The target was a DUF309 domain-containing protein from Exiguobacterium, or possibly one domain of it. Its binding site was a largely helical surface with a patch of aromatic side chains, bordered by glutamates, arginines, lysines and several loops.

Target sequence: MHPIEQFAFEFNVQQDYFECHEVLEELWQAGQRQDESLVALIQLAVARYHHRRGNVSGAMRTYPKAFRKLERHAGSLAGQGIDIPRLLALQPLFMQPDYTHIPLPLADGLEQRVNSLPIEPVQDLSFLRHKHLLRDRQDVITARQTALAARQKK

The starting design, a 90-residue minibinder: MIDIEDYENDEEVVELFKEIIKEIEEEGITLREYLKKNFSGYDRHLLVEMQFRLHDVKPYLSESDFEILWDGFDKLLDELDEEELEEYYR

Backbone model:
Amino acid sequence: MHPIEQFAFEFNVQQDYFECHEVLEELWQAGQRQDESLVALIQLAVARYHHRRGNVSGAMRTYPKAFRKLERHAGSLAGQGIDIPRLLALQPLFMQPDYTHIPLPLADGLEQRVNSLPIEPVQDLSFLRHKHLLRDRQDVITARQTALAARQKK
Amino acid sequence: MIDIEDYENDEEVVELFKEIIKEIEEEGITLREYLKKNFSGYDRHLLVEMQFRLHDVKPYLSESDFEILWDGFDKLLDELDEEELEEYYR
Repeated sequence: MHPIEQFAFEFNVQQDYFECHEVLEELWQAGQRQDESLVALIQLAVARYHHRRGNVSGAMRTYPKAFRKLERHAGSLAGQGIDIPRLLALQPLFMQPDYTHIPLPLADGLEQRVNSLPIEPVQDLSFLRHKHLLRDRQDVITARQTALAARQKK
Repeated sequence: MIDIEDYENDEEVVELFKEIIKEIEEEGITLREYLKKNFSGYDRHLLVEMQFRLHDVKPYLSESDFEILWDGFDKLLDELDEEELEEYYR
């Protein structure tokens, strides 16, 4: 699955903003951290993650950064299948204090591909709000025990 | 070295954030210097995850400590993104 298509699926269908952030951060790293249009989408997803979990202040500080970059890179993002004029017009709605579901506007081709993807079970909202903690981290937990012991010796 | 993702429980994270504040205030170390010294990678992923965990433990920090850390991570994110872009186009 193309990363932008996966991002749009996670954003619109799964509403899994943590996964949105992970998918595009991986792509951004692979591209030598040079594609600011990816940072725009990452920041939008991060703002959505903050917003839904009740961090309204963090969301309101992040949305303007995302939308400035979205506007700056509108041509590139439109070429990826994002309906940028509609997205930019949605900034006031995204920035309302209460979180509501707001799909990423897509051009018809991308929208049809996203809507044709296999139906997946709806993820639990509590898991989605805390996915940074609740995802499987066993190897990370083991490494932490070793690293915390080393840190205490500092 | 460690990552912020290695911290599983809130008590460990609160202790970490209080140590960071202490080091900044008493030792004169910048937040950037602390993170580069104590974590395995200084990058966008670290800074974003730090903000996720900072919000997790907001009730256990003073308002002042929370704002210092939040604003600090936010500023570092902006600086990192600008530095990466400048390096590419230099």

Binder helices 3 and 4 made most of the contacts. Each variant was compared with the template, meaning the best design up to that point. All structures and effects came from computer predictions, and none was measured.

## W70K in helix 4

W70K was predicted to bind far more loosely than the template. The tryptophan had rested against target H50, G58 and R61, whereas the lysine variant could not be placed reliably on the target. A broad ring can cover the surface left open by a glycine. Lysine probably lost that fit while bringing positive charge near an arginine.

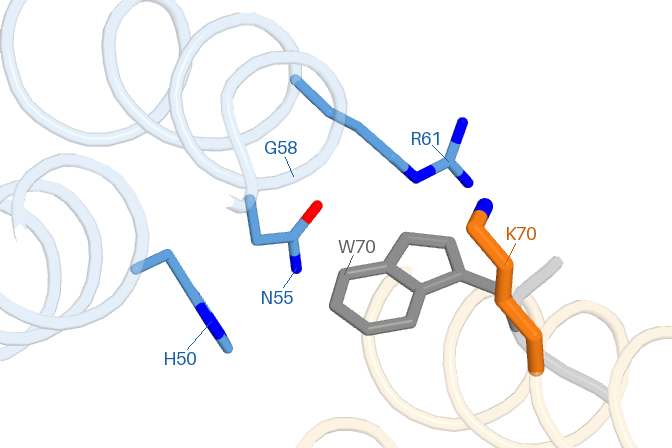
W70K beside target H50, N55, G58 and R61, with the old side chain gray, the new one orange and target residues blue. Only one of the repeated predictions is pictured each time, with dashes for its possible hydrogen bonds; the discussion ignores those that don't recur across predictions.

## R53I in helix 3

Following R53I, predicted binding was essentially unchanged, and the template stayed. The binder's arginine had leaned on target L133, while isoleucine only grazed H132 and L133. A few contacts appeared elsewhere, and the arginine seemed dispensable.

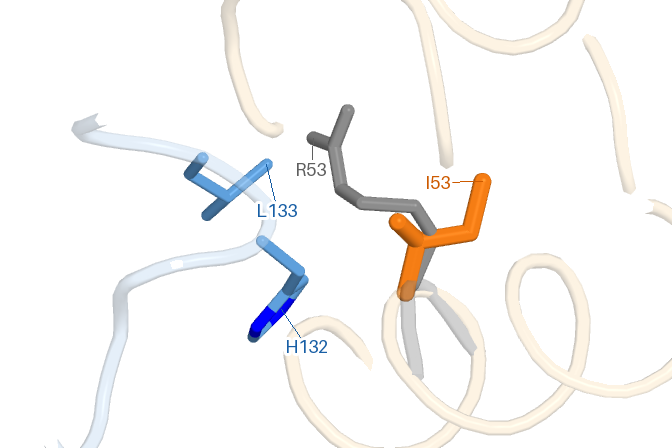
Binder R53I near target H132 and L133.

## F52W in helix 3

With F52W, the modelled association was disfavored relative to the template. Phenylalanine had nestled among target F18, Y49, H50 and H132. Tryptophan traded H50 for H21, and elsewhere binder E84 lost its salt bridge to target R33. The double ring may have been too bulky to sit the same way.

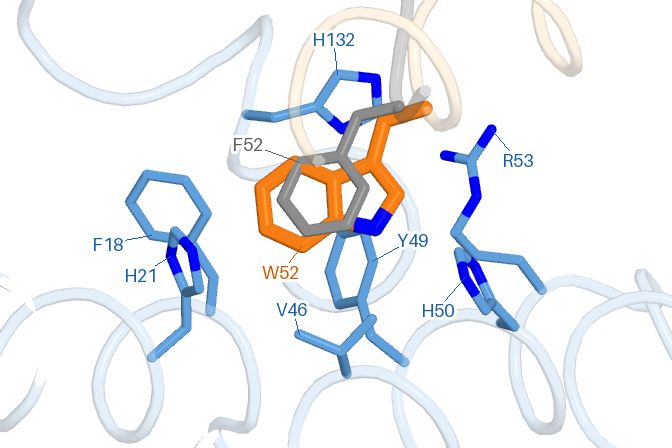
F52W among target F18, H21, V46, Y49, H50, R53 and H132.

## H55F in helix 3

Swapping in H55F gave a stronger predicted binder, which became the template. Histidine had touched target N55, and phenylalanine covered both G54 and N55. Binder F52 also gained a backbone hydrogen bond with target R53. The larger, less polar ring plausibly lay better against this loop, where glycine leaves the backbone exposed.

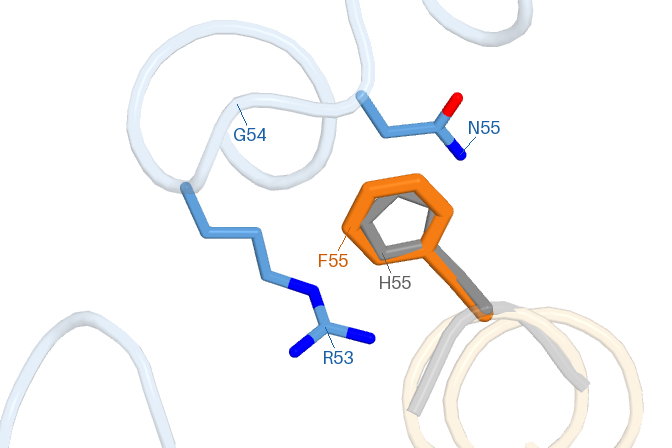
H55F beside target R53, G54 and N55.

## D56E in helix 3

Compared with the template, D56E showed a large loss of predicted affinity. Aspartate had formed a salt bridge with target R53 and a hydrogen bond with H132. Glutamate kept the bridge but bonded to target H130 instead. Since the charge was the same, the extra methylene probably spoiled the geometry.

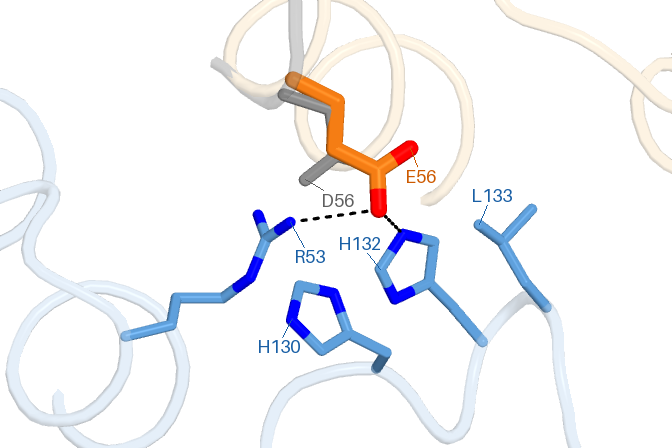
D56E with target R53, H130, H132 and L133.

## H45M in helix 3

H45M came out indistinguishable from the template in predicted binding and was not kept. Histidine's hydrogen bond to target E22 gave way to methionine lying along target E25. Either the bond was worth little or the new packing made up for it.

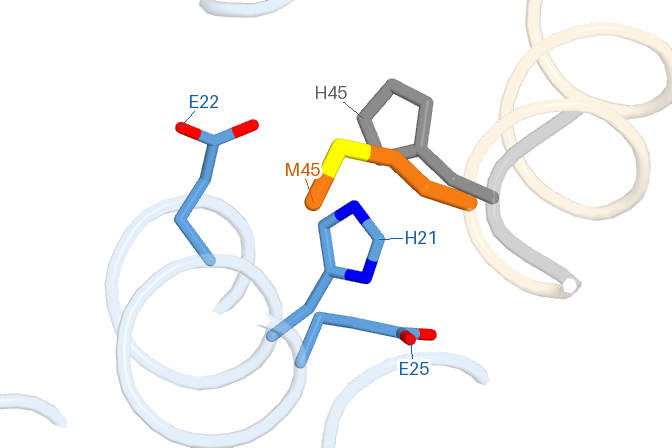
H45M near target H21, E22 and E25.

## D78I in helix 4

Following D78I, the complex showed severely impaired binding in the prediction. Isoleucine still touched target K65 but could not replace aspartate's salt bridge to it. The bridge from binder E84 to target R33 also vanished, and new contacts elsewhere did not compensate. This lysine apparently needed a charged partner more than a greasy neighbor.

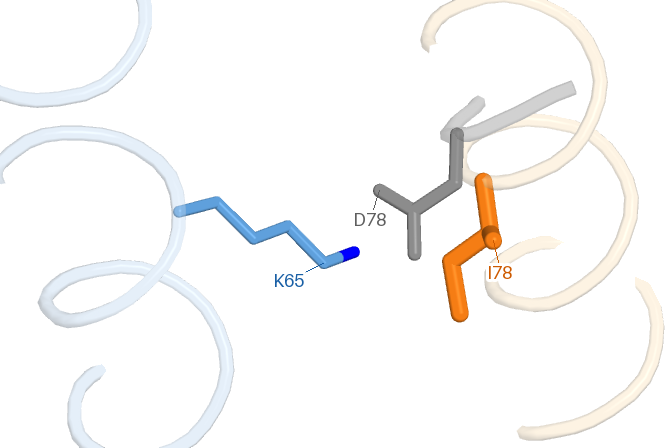
D78I facing target K65.

## E8T, R44Y, F52L and E84L

For the binder carrying E8T, R44Y, F52L and E84L, the predicted association was less favorable than the template's. Position 8 remained at the fringe. Tyrosine at 44 kept target W28 and exchanged E25 for V39. Leucine at 52 held most of phenylalanine's contacts but lost target V46. Leucine at 84 gave up target W28 and the R33 salt bridge, touching E36 instead. The cost could not be assigned to any one substitution.

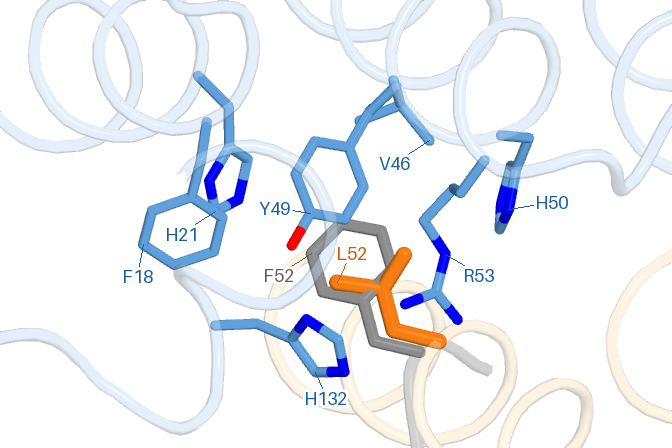
F52L among target F18, H21, V46, Y49, H50, R53 and H132.

## E5D, F55L, D81K and L85I

Introducing E5D, F55L, D81K and L85I left a much weaker predicted binder, with no dependable docking arrangement. In the template, E5 and D81 had made only glancing contacts, and L85 had touched target E36. Losing the ring over target G54 and N55 may have hurt, as may placing a lysine near target K69, but neither was tested alone.

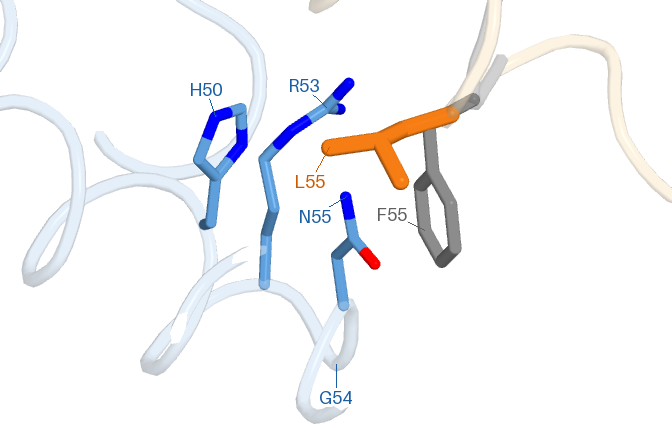
F55L near target H50, R53, G54 and N55, with the variant overlaid on the earlier design's pose.

## E5D, E84K, L85S and Y88K

Against the template, the binder with E5D, E84K, L85S and Y88K gained predicted affinity, and all four loop substitutions were carried forward. Where E5 had only brushed target R135 and R137, D5 made a salt bridge to the first and a backbone hydrogen bond to the second.

The other three withdrew from the target. Position 84 lost its W28 contact and R33 salt bridge, while 85 and 88 let go of E36 and Q34. Those contacts were evidently expendable in this combination. D5 might explain the gain, but it was never isolated and had also been in the preceding, much weaker variant.

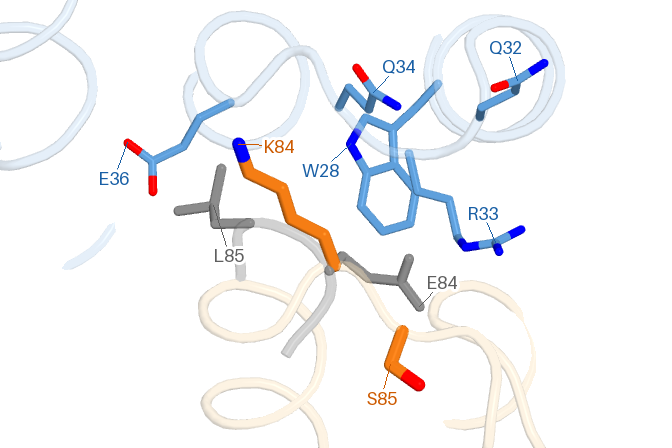
E84K and L85S near target W28, Q32, R33, Q34 and E36.

## R44E in helix 3

R44E was modelled as far looser than the template. Arginine had lain against target E25 and W28 and formed a salt bridge with E25. Glutamate retained the W28 contact but set one negative charge beside another, the likely cause. Binder V48 and E49 also lost their hold on target H21.

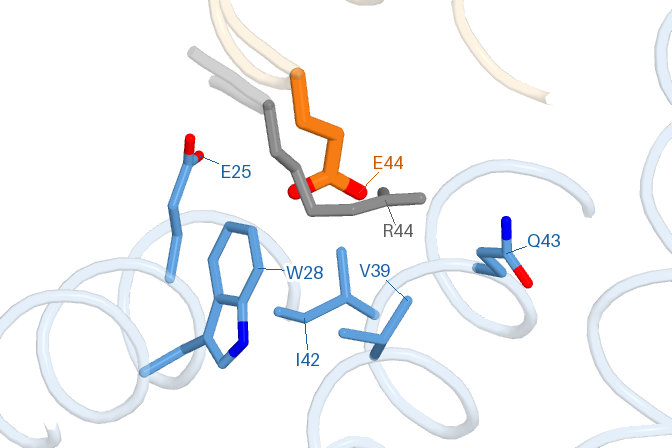
R44E with target E25, W28, V39, I42 and Q43.

## E12S in helix 1

After E12S, computed binding stayed about level, so the substitution was not adopted. E12 had paired with target R144 in the starting design, but in this template it had no stable target contact, and neither did serine. There was apparently little to lose.

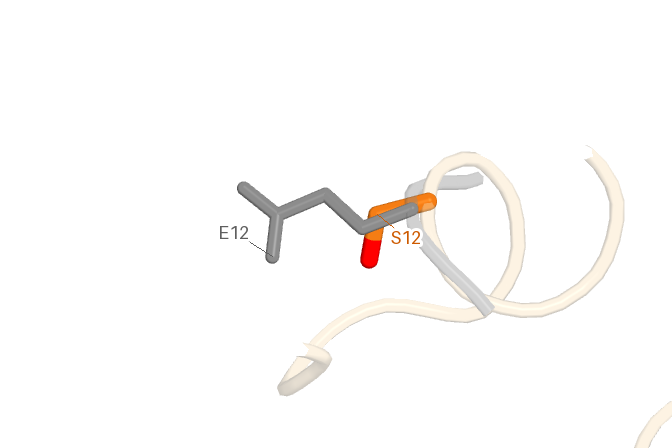
E12S, with no target residue close enough to be drawn.

## F52Y in helix 3

With F52Y, the expected association was on par with the template, which was retained. Tyrosine preserved the contacts with target F18, Y49, H50 and H132 and the backbone hydrogen bond with target R53. Other contacts shuffled, including loss of the bridge from binder R44 to target E25. The pocket seemed to accept an added hydroxyl more readily than tryptophan's second ring.

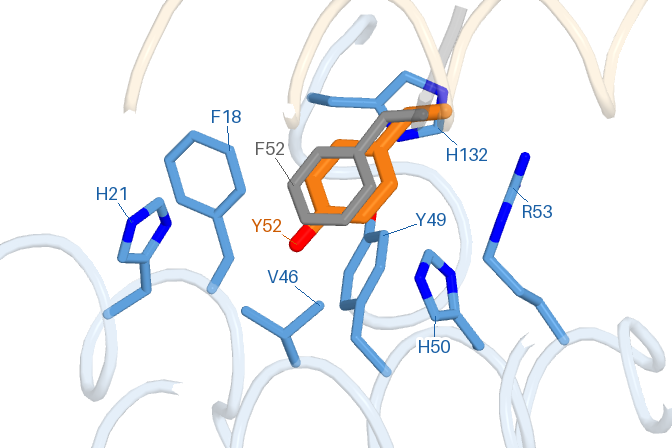
F52Y among target F18, H21, V46, Y49, H50, R53 and H132.

## E49L in helix 3

Swapping in E49L made an equally good predicted binder, and the template stood. Glutamate had touched target F18 and hydrogen-bonded to H21, but it also sat close to negatively charged E22. Leucine only skimmed F18 and H21. Relief from repulsion may have offset the lost contacts.

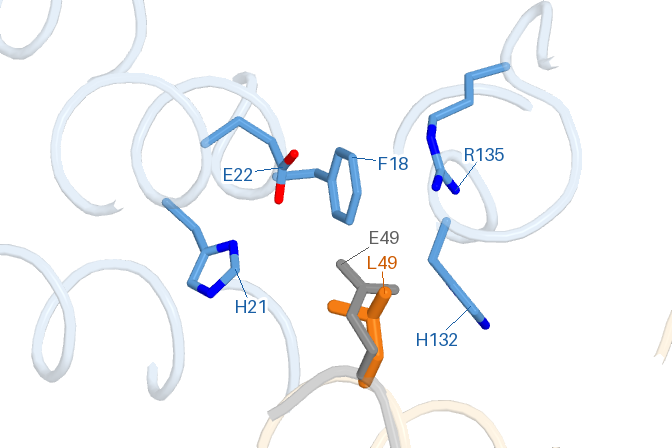
E49L near target F18, H21, E22, H132 and R135.

## F55W, D56M, D74N and D78E

Relative to the template, F55W, D56M, D74N and D78E together brought a steep drop in predicted affinity, and the binder's placement became uncertain. They enlarged the ring at target G54 and N55, removed the acids paired with target R53 and K65, and lengthened K65's other partner. The earlier sensitivity of positions 56 and 78 made these plausible contributors, though the effects could not be separated.

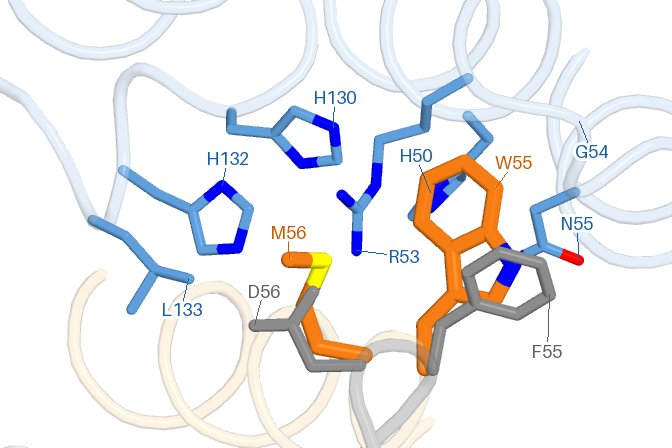
F55W and D56M near target H50, R53, G54, N55, H130, H132 and L133, with the variant overlaid on the earlier design's pose.

## V48A, D71R, D74G and K84L

The combination of V48A, D71R, D74G and K84L was predicted to be much looser than the template and yielded no trustworthy complex. V48 had fitted against target H21 and V46, D71 and D74 had bridged to target R61 and K65, and K84 had hardly made contact. Reduced packing, an arginine facing an arginine, and a helix-weakening glycine in place of an acid could each have contributed.

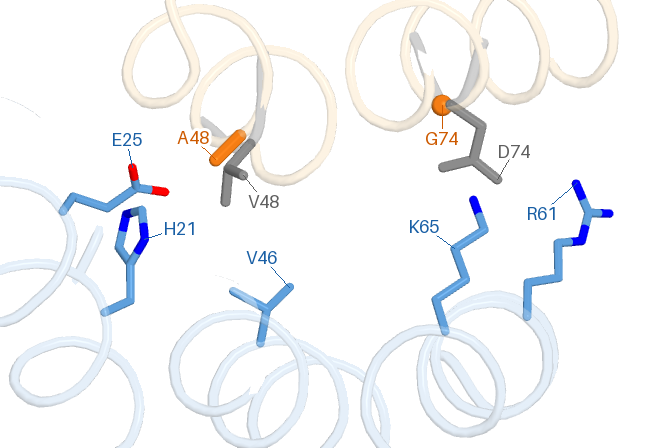
V48A and D74G near target H21, E25, V46, R61 and K65, with the variant overlaid on the earlier design's pose.

## What this target wants

The best design carried E5D, H55F, E84K, L85S and Y88K. It was predicted to bind better than the start, with a confidently modelled interface.

Its sequence: MIDIDDYENDEEVVELFKEIIKEIEEEGITLREYLKKNFSGYDRHLLVEMQFRLFDVKPYLSESDFEILWDGFDKLLDELDEEKSEEKYR

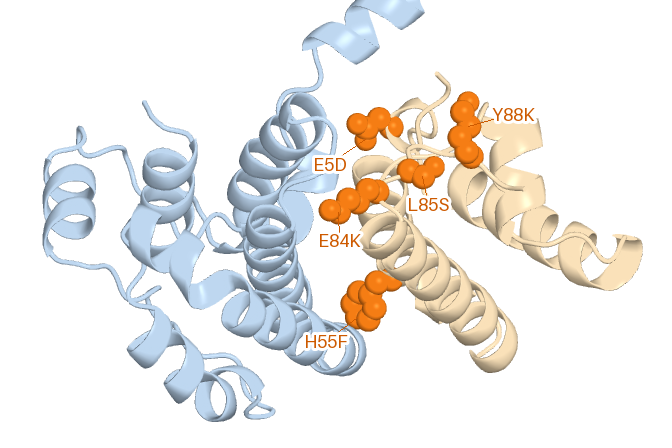
The final complex, with the target pale blue, the binder pale orange and side chains that differ from the start as orange spheres.

The predictions favored aromatic side chains at three binder positions: phenylalanine or tyrosine at 52 among target F18, Y49, H50 and H132, phenylalanine at 55 over target G54 and N55, and tryptophan at 70 against target H50, G58 and R61.

Around these, they favored complementary charges: a short aspartate at 56 for target R53 and H132, aspartate at 78 for target K65, and arginine at 44 beside target E25. The best design also used V48 for packing, D5 against target R135, and E67, D71 and D74 against target R61 and K65, though none was tested individually. Binder positions 12, 45, 49 and 53 tolerated the substitutions tried, and the loop at 84 to 88 appeared to need little target contact.

The predictions argued against tryptophan at 52, lysine at 70, a longer acid at 56, a hydrophobic replacement at 78 and a negative charge at 44.